Design review of a minibinder against a thiamine phosphate synthase/TenI domain protein

The binder covered a largely helical surface on the target, a thiamine phosphate synthase/TenI domain-containing protein from Hyphomicrobiales. The patch was mostly nonpolar, with a few charged side chains and some adjoining loop residues. All structures and effects described here came from computational prediction of the interface, not from measurement.

Target sequence: MYATTPLYQKLTDGSFPVIVSLARHDLDLAKAALDGGAYALKTHLNAYHRATGTTFGSFAEERPFFEQLAKLGCPLLVMAGQETVPTAEEMDALHALGFEGFNVYVDHLQPHLLQSKLRPMPALASTSTPEDVTKIAAIPGCIIEASIMPFERYRTAMTPADLRRYAEIVAAVDVPVIVPSQLALTPSDAVALREVGIASPLLGAIVTGDTPTSMKSAVKAIVAGLGS

Starting binder, 80 residues: SVEAEIIDVQFEVVILTAKIILLLKKMRKLRAAAGGGNVPSEQEKKDIAEYKRLRAELEEAQAELKRLRKQYAKENGLDN

The two are predicted to dock like this:
């Protein structure tokens, strides 16, 4: 059983907190996201992001950054890895630093990850079927990360058909669904996502860029749009 | 432009449809929790009223989409 945190409560009560996925492990980027109005931050381990060319190391390699990040006092999430994932001891260490949730694609989900104190956030793929969504959403206490756009759609505008696809996932499950910014989401897109029952936008480099200035500006614009 | 208006109304149709589906899901869960009684609760009465409101808005949006598509076709020489 996973703790009901303030972030999880917001993911279930319709308040639509803004989460930022850090393009690089850089404390100035993290501060800029929070200054712009992000409620929570998502980090990465054991991963290579082809779209940005960024390599994220093991827990041991990233721990000094995580220790600084923890001092900021915001809710923390981690993309735990791909074929390499943290050990059970490393998952305990993440929890001790204040991390409350982890995501991986379902193919990389290992039993010890589900036995950790971090809430699972299984990521869908562009190839996920409606049957896959139902099975994945049955993971106890999970949050669905709707990573459903194929790479060729990255950086393109959200269409009504894309919004319908997200809405269909929300209707099919009883757990919170978050949407990573694979598409070039605008403030009005964020409003539309909220209106169809998405729990939170997960803003990445496609929306935020990778500088403190672009990060703060992009997050502020999304938050302002949600308030209007 | 008519194109921009069509896209805006398409988003509205998707949003209204999603809200109706989620409201119906909520109502089914509340009815199940109440044991299937025939007298609607105050919350159920509110949800039924909201459902009717959303249905009316959806019908209006669908009619507007049809009107805009006819206008687009006329303005671009695509009508017969």
């Amino acid at each position: 059983m996973y703790a009901t945190t303030p972030l999880y409560q917001k993911l279930t009560d319709g308040s639509f907190p803004v989460i930022v996925s850090l393009a690089r492990h850089d404390l100035d980027l993290a501060k800029a996201a929070l200054d712009g109005g992000a409620y929570a931050l998502k980090t990465h381990l054991n991963a290579y992001h082809r779209a940005t060319g960024t390599t994220f190391g093991s827990f041991a390699e990233e721990r000094p950054f995580f220790e600084q990040l923890a001092k900021l006092g915001c809710p923390l999430l981690v993309m735990a890895g791909q074929e390499t994932v943290p050990t059970a001891e490393e998952m305990d260490a993440l929890h001790a630093l204040g991390f409350e949730g982890f995501n991986v694609y379902v193919d990389h989900l290992q039993p010890h990850l589900l036995q950790s104190k971090l809430r699972p956030m299984p990521a869908l793929a562009s190839t996920s079927t409606p049957e896959d969504v139902t099975k994945i959403a049955a993971i106890p206490g999970c949050i669905i990360e709707a990573s459903i756009m194929p790479f060729e759609r990255y950086r393109t505008a959200m269409t009504p058909a894309d919004l319908r696809r997200y809405a269909e996932i929300v209707a099919a499950v009883d757990v919170p669904v978050i949407v990573p910014s694979q598409l070039a989401l605008t403030p009005s897109d964020a409003v539309a996502l909220r209106e169809v029952g998405i729990a939170s936008p997960l803003l990445g480099a496609i929306v935020t860029g990778d500088t403190p200035t672009s990060m703060k500006s992009a997050v502020k614009a999304i938050v302002a749009g949600l308030g209007s | 432009s008519v194109e921009a208006e069509i896209i805006d109304v398409q988003f509205e149709v998707v949003i209204l449809t999603a809200k109706i589906i989620l409201l119906l899901k909520k109502m089914r869960k509340l009815r199940a929790a109440a044991g299937g009684g025939n007298v609607p609760s105050e919350q159920e009465k509110k949800d039924i009223a909201e459902y009717k409101r959303l249905r009316a808005e959806l019908e209006e949006a669908q009619a507007e989409l049809k009107r805009l598509r006819k206008q687009y076709a006329k303005e671009n020489g695509l009508d017969n």

The starting binder met this surface with its first helix. Its Gln10 lay against target Pro160, Phe11 against target Met158, Thr159, Pro160 and Leu163, and Val14 against target Pro160, Leu163 and Arg164. Further along, Ile15 contacted target Leu163, Ala192 and Glu195, Ala18 met target Val196, and Leu22 met target Val170. Binder Lys19 formed a salt bridge with target Glu195, while Lys25 and Lys29 both paired with target Asp174. Lys25 also hydrogen-bonded to the target backbone.

Candidate 1. L22F sent computed binding sharply down. In the parent, the best design up to that point, Leu22 on the first helix rested against target Val170. With phenylalanine there, the binder could not be placed reliably on the target. The rigid aromatic ring was probably too bulky for a space that suited leucine, and the mutation was dropped.

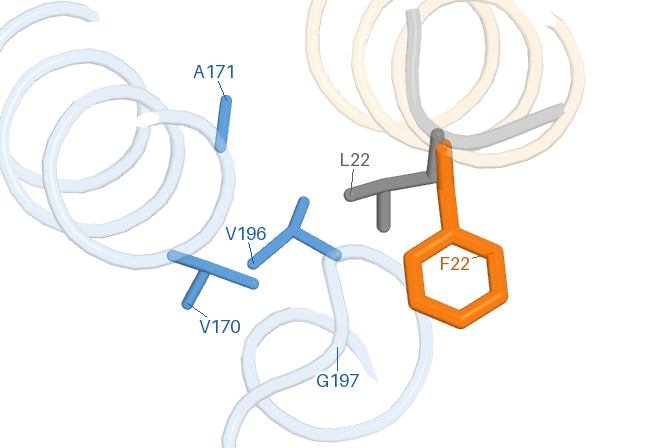
L22F overlaid on the parent's pose, with the old side chain in gray, the new one in orange, and target Val170, Ala171, Val196 and Gly197 in blue. Only one of the repeated predictions is pictured each time, with dashes for its possible hydrogen bonds; the description keeps to bonds found in a majority of the models.

Candidate 2. D8A came out ahead in the prediction and became the new parent. Neither aspartate nor alanine at this first-helix position kept a contact with the target, so the contacts did not explain the gain. Alanine favors helices more than aspartate does and may have steadied the binding helix.

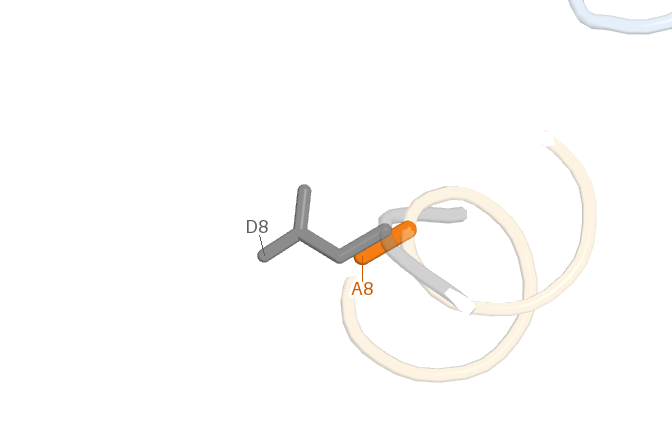
D8A, with no target residue close enough to be drawn.

Candidate 3. The predicted effect of K25M was strongly negative. Lys25 had formed a salt bridge with target Asp174 and hydrogen bonds to the backbone of target Ala171 and Val173. Methionine, lacking the charged amino group, instead lay against target Ala167 and Glu168 in a changed binding pose. The lysine's polar contacts therefore seemed to help hold the first helix in register, and it was retained.

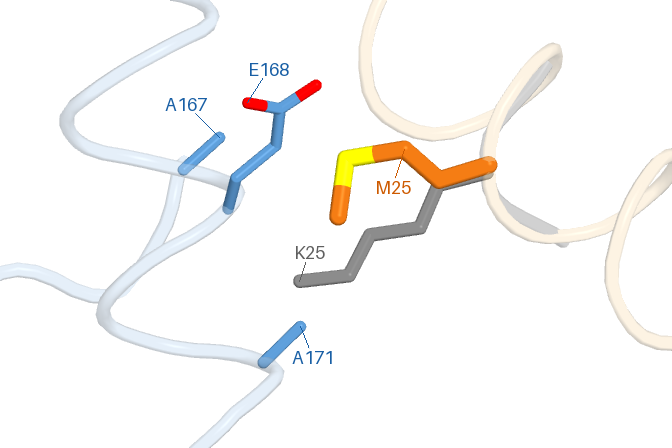
K25M near target Ala167, Glu168 and Ala171, with the parent overlaid on the new pose.

Candidate 4. I21R fell far behind the parent in the prediction. Ile21, on the first helix, had only grazed target Ala171, yet the arginine variant gave no dependable binding arrangement. Losing so light a contact hardly accounted for this. More likely, the long, charged side chain was hard to accommodate at the edge of the interface.

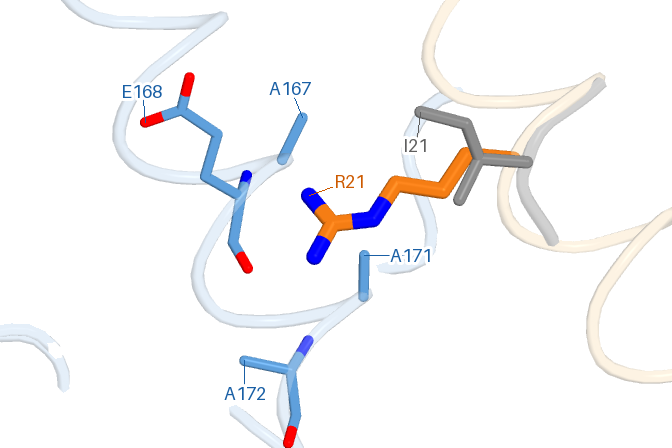
I21R overlaid on the parent's pose, near target Ala167, Glu168, Ala171 and Ala172.

Candidate 5. With I15D, computed binding went down steeply. Ile15 had sat in the middle of the binding face against target Leu163, Ala192 and Glu195, and the aspartate variant had no trustworthy placement. The mutation probably removed nonpolar packing while bringing a negative charge close to that of target Glu195.

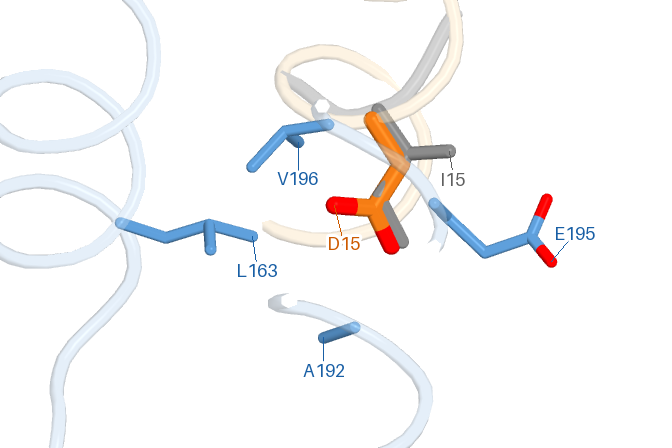
I15D overlaid on the parent's pose, among target Leu163, Ala192, Glu195 and Val196.

Candidate 6. I15Y also had a large negative predicted effect. Where isoleucine had fitted against target Leu163, Ala192 and Glu195, tyrosine left the binder's position uncertain. Tyrosine offers ample nonpolar surface, so the result suggested that this site also limited size and shape, or could not satisfy a buried hydroxyl. The parent kept Ile15.

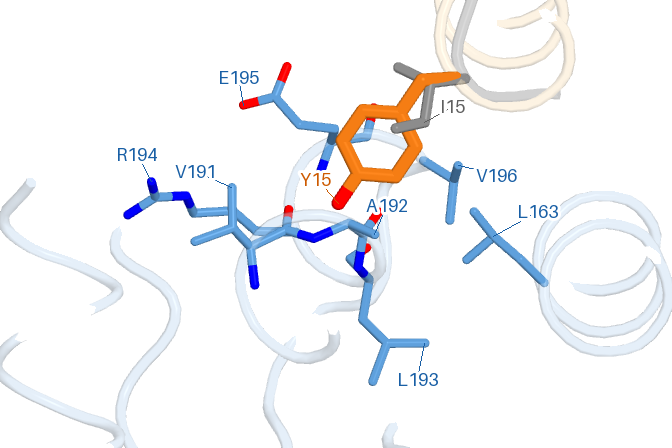
I15Y overlaid on the parent's pose, with nearby target residues including Leu163, Ala192, Glu195 and Val196.

Candidate 7. A56K left computed binding essentially unchanged. This position lay on the binder's second helix, and neither alanine nor lysine engaged the target consistently. The added charge was presumably too remote from the interface to matter, and it was not carried forward.

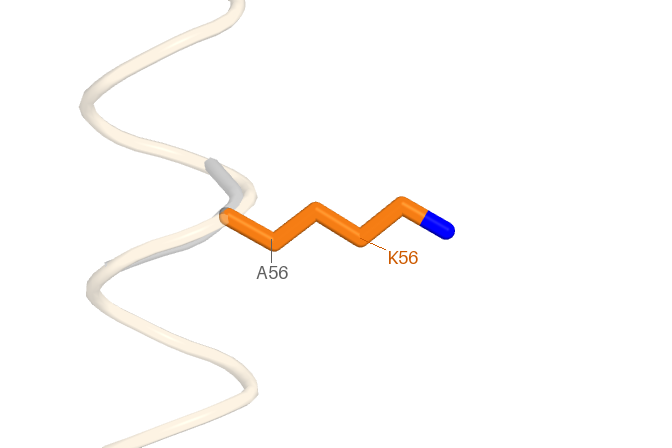
A56K, with no target residue near enough to appear.

Candidate 8. I7M came out about level with the parent in the prediction. Ile7, early in the first helix, touched target Pro160, and methionine did the same. A branched and a flexible nonpolar side chain appeared to serve similarly at this end of the interface, and isoleucine stayed.

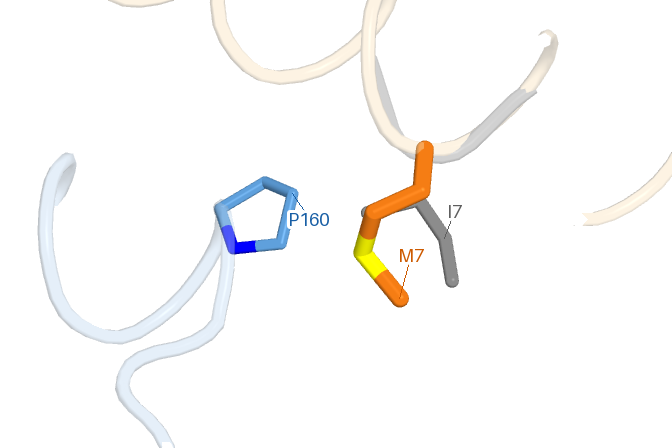
I7M beside target Pro160.

Candidate 9. The predicted effect of Q10L was neutral. Glutamine and leucine at this first-helix position both leaned on target Pro160. Making the side chain more hydrophobic brought no evident benefit, perhaps because the position remained partly exposed to solvent. The parent was unchanged.

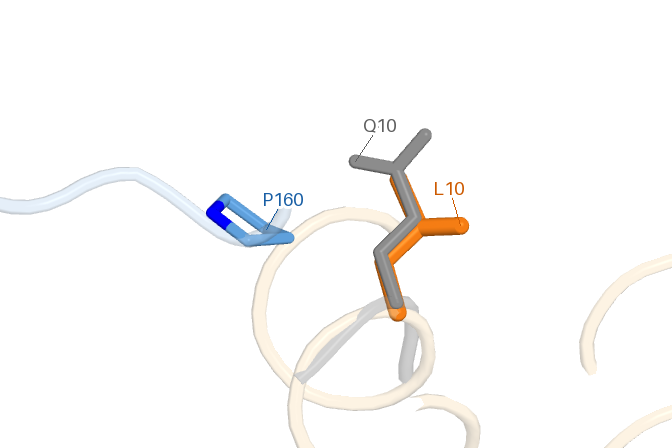
Q10L beside target Pro160.

Candidate 10. I15Q finished far behind in the prediction. The contacts of Ile15 with target Leu163, Ala192 and Glu195 gave way to a complex that could not be modelled with confidence. Glutamine is uncharged and smaller than tyrosine, so neither charge nor bulk alone explained all the losses here. Aspartate, tyrosine and glutamine each carry a polar group and lack isoleucine's shape, which pointed to a need for a compact, fully nonpolar side chain.

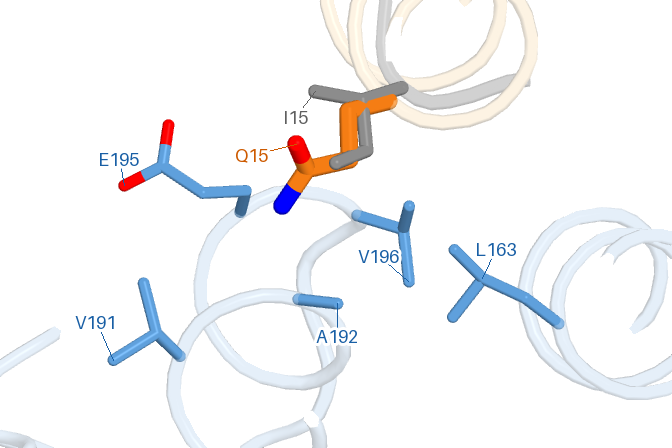
I15Q overlaid on the parent's pose, among target Leu163, Val191, Ala192, Glu195 and Val196.

Candidate 11. K46R made no appreciable difference to computed binding and was not kept. The mutation preserved a positive charge on the second helix, where neither side chain had a lasting contact with the target.

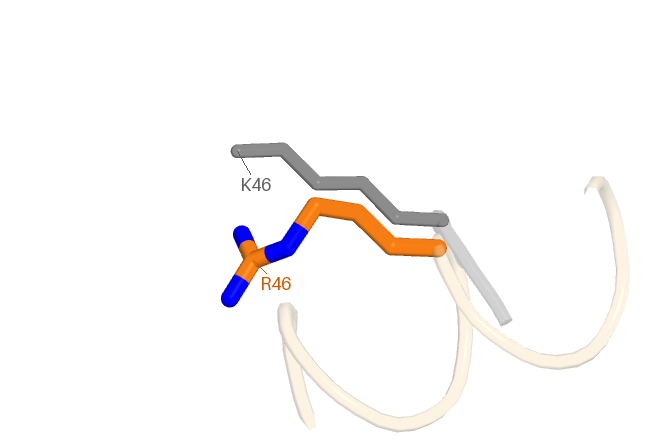
K46R, with no target residue within drawing range.

Candidate 12. F11V drove computed binding far down. Phe11, on the first helix, had spanned target Met158 and Thr159 in a loop and Pro160 and Leu163 in the adjoining helix. The valine variant could not be positioned with any certainty. Although nonpolar, valine was probably too short to cover the same surface as the ring, and Phe11 remained.

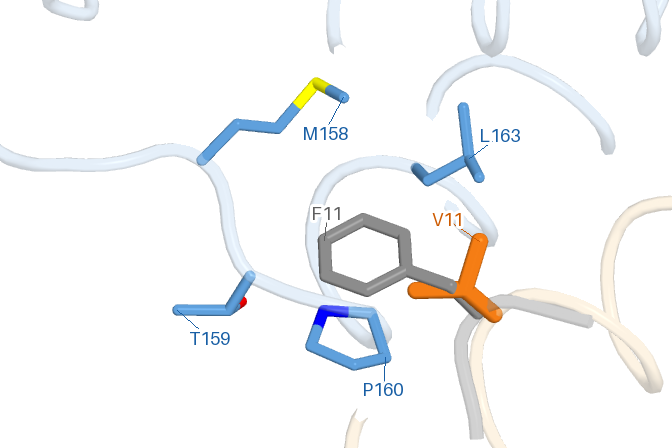
F11V with target Met158, Thr159, Pro160 and Leu163.

Candidate 13. L22Q came out behind in the prediction, though less severely than L22F had. Leucine's contact with target Val170 was lost, and glutamine made no stable contact in its place. Together, these candidates suggested that a polar side chain of similar size forfeited useful packing, whereas an aromatic ring disturbed the wider fit. Leu22 was retained.

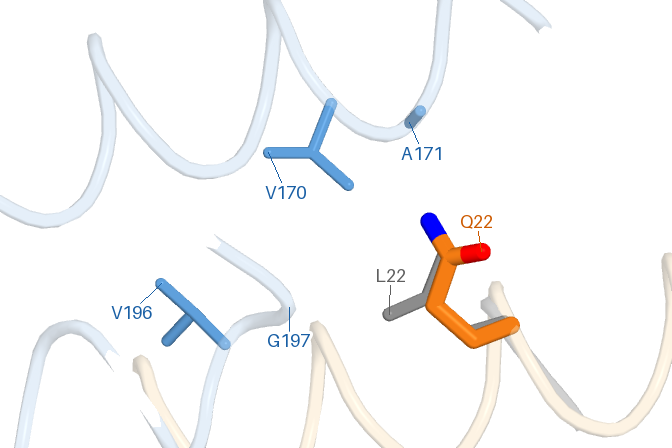
L22Q with target Val170, Ala171, Val196 and Gly197.

Candidate 14. With K29R, computed binding held roughly steady. Lys29, late in the first helix, had formed a salt bridge with target Asp174, while arginine had no persistent partner. That bridge seemed dispensable, possibly because binder Lys25 could pair with the same aspartate. The mutation was not adopted.

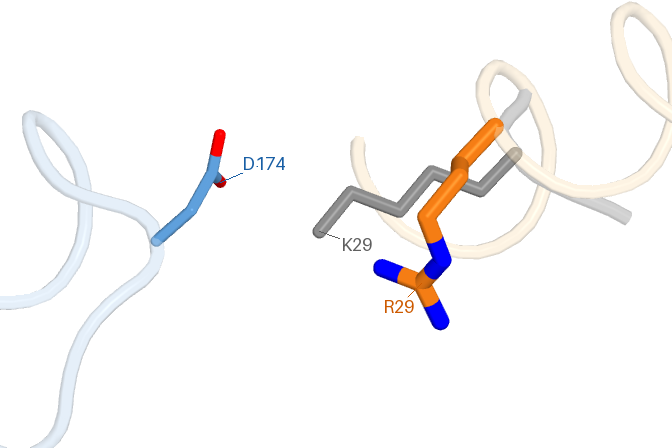
K29R near target Asp174.

Candidate 15. Q10E had a positive predicted effect and was carried forward. Glutamate lay against target Pro160 just as glutamine had, so the contacts did not reveal the cause. Since leucine had been neutral here, the negative charge was a plausible source. It might have acted through longer-range attraction to target Arg164, although no salt bridge appeared.

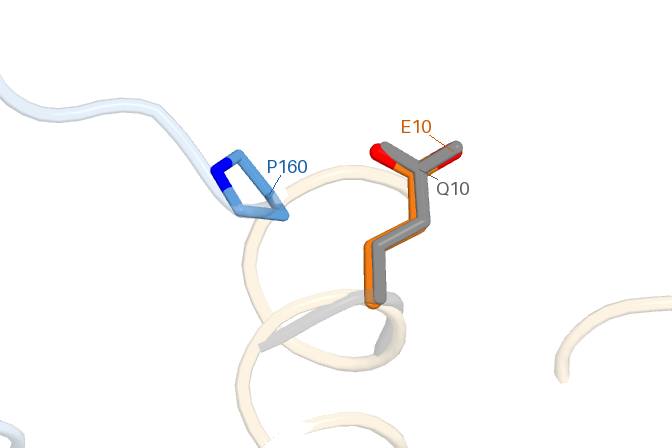
Q10E beside target Pro160.

The best design overall was D8A+Q10E. It came out ahead of the starting binder in the prediction, with a confidently modelled interface that preserved the original contacts.

Final sequence: SVEAEIIAVEFEVVILTAKIILLLKKMRKLRAAAGGGNVPSEQEKKDIAEYKRLRAELEEAQAELKRLRKQYAKENGLDN

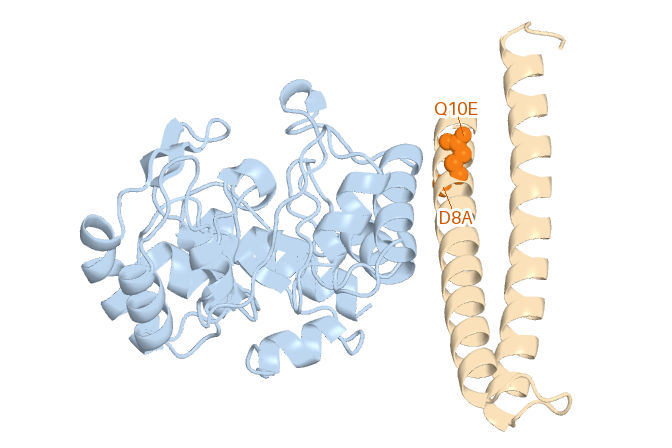
The whole final complex, with the target in pale blue, the binder in pale orange and the side chains of D8A+Q10E as orange spheres.

On this target, the predictions favored a helix with a closely fitted nonpolar face and a polar anchor toward one end. The key binder positions were Phe11, a broad ring over target Met158, Thr159, Pro160 and Leu163; Ile15, a compact aliphatic group against target Leu163 and Ala192; and Leu22, a medium-sized aliphatic group on target Val170. Lys25 supplied the anchor, reaching target Asp174 and the nearby backbone with its amino group. Binder Val14, Ala18 and Lys19 kept their contacts, but their importance was not tested.

Around that core, the predictions preferred alanine at binder position 8 and glutamate at position 10, and were indifferent to the mutations tried at 7, 29, 46 and 56. They disfavored shrinking Phe11 to valine, placing polar or aromatic side chains at 15 or 22, introducing arginine at 21, and replacing Lys25 with nonpolar methionine.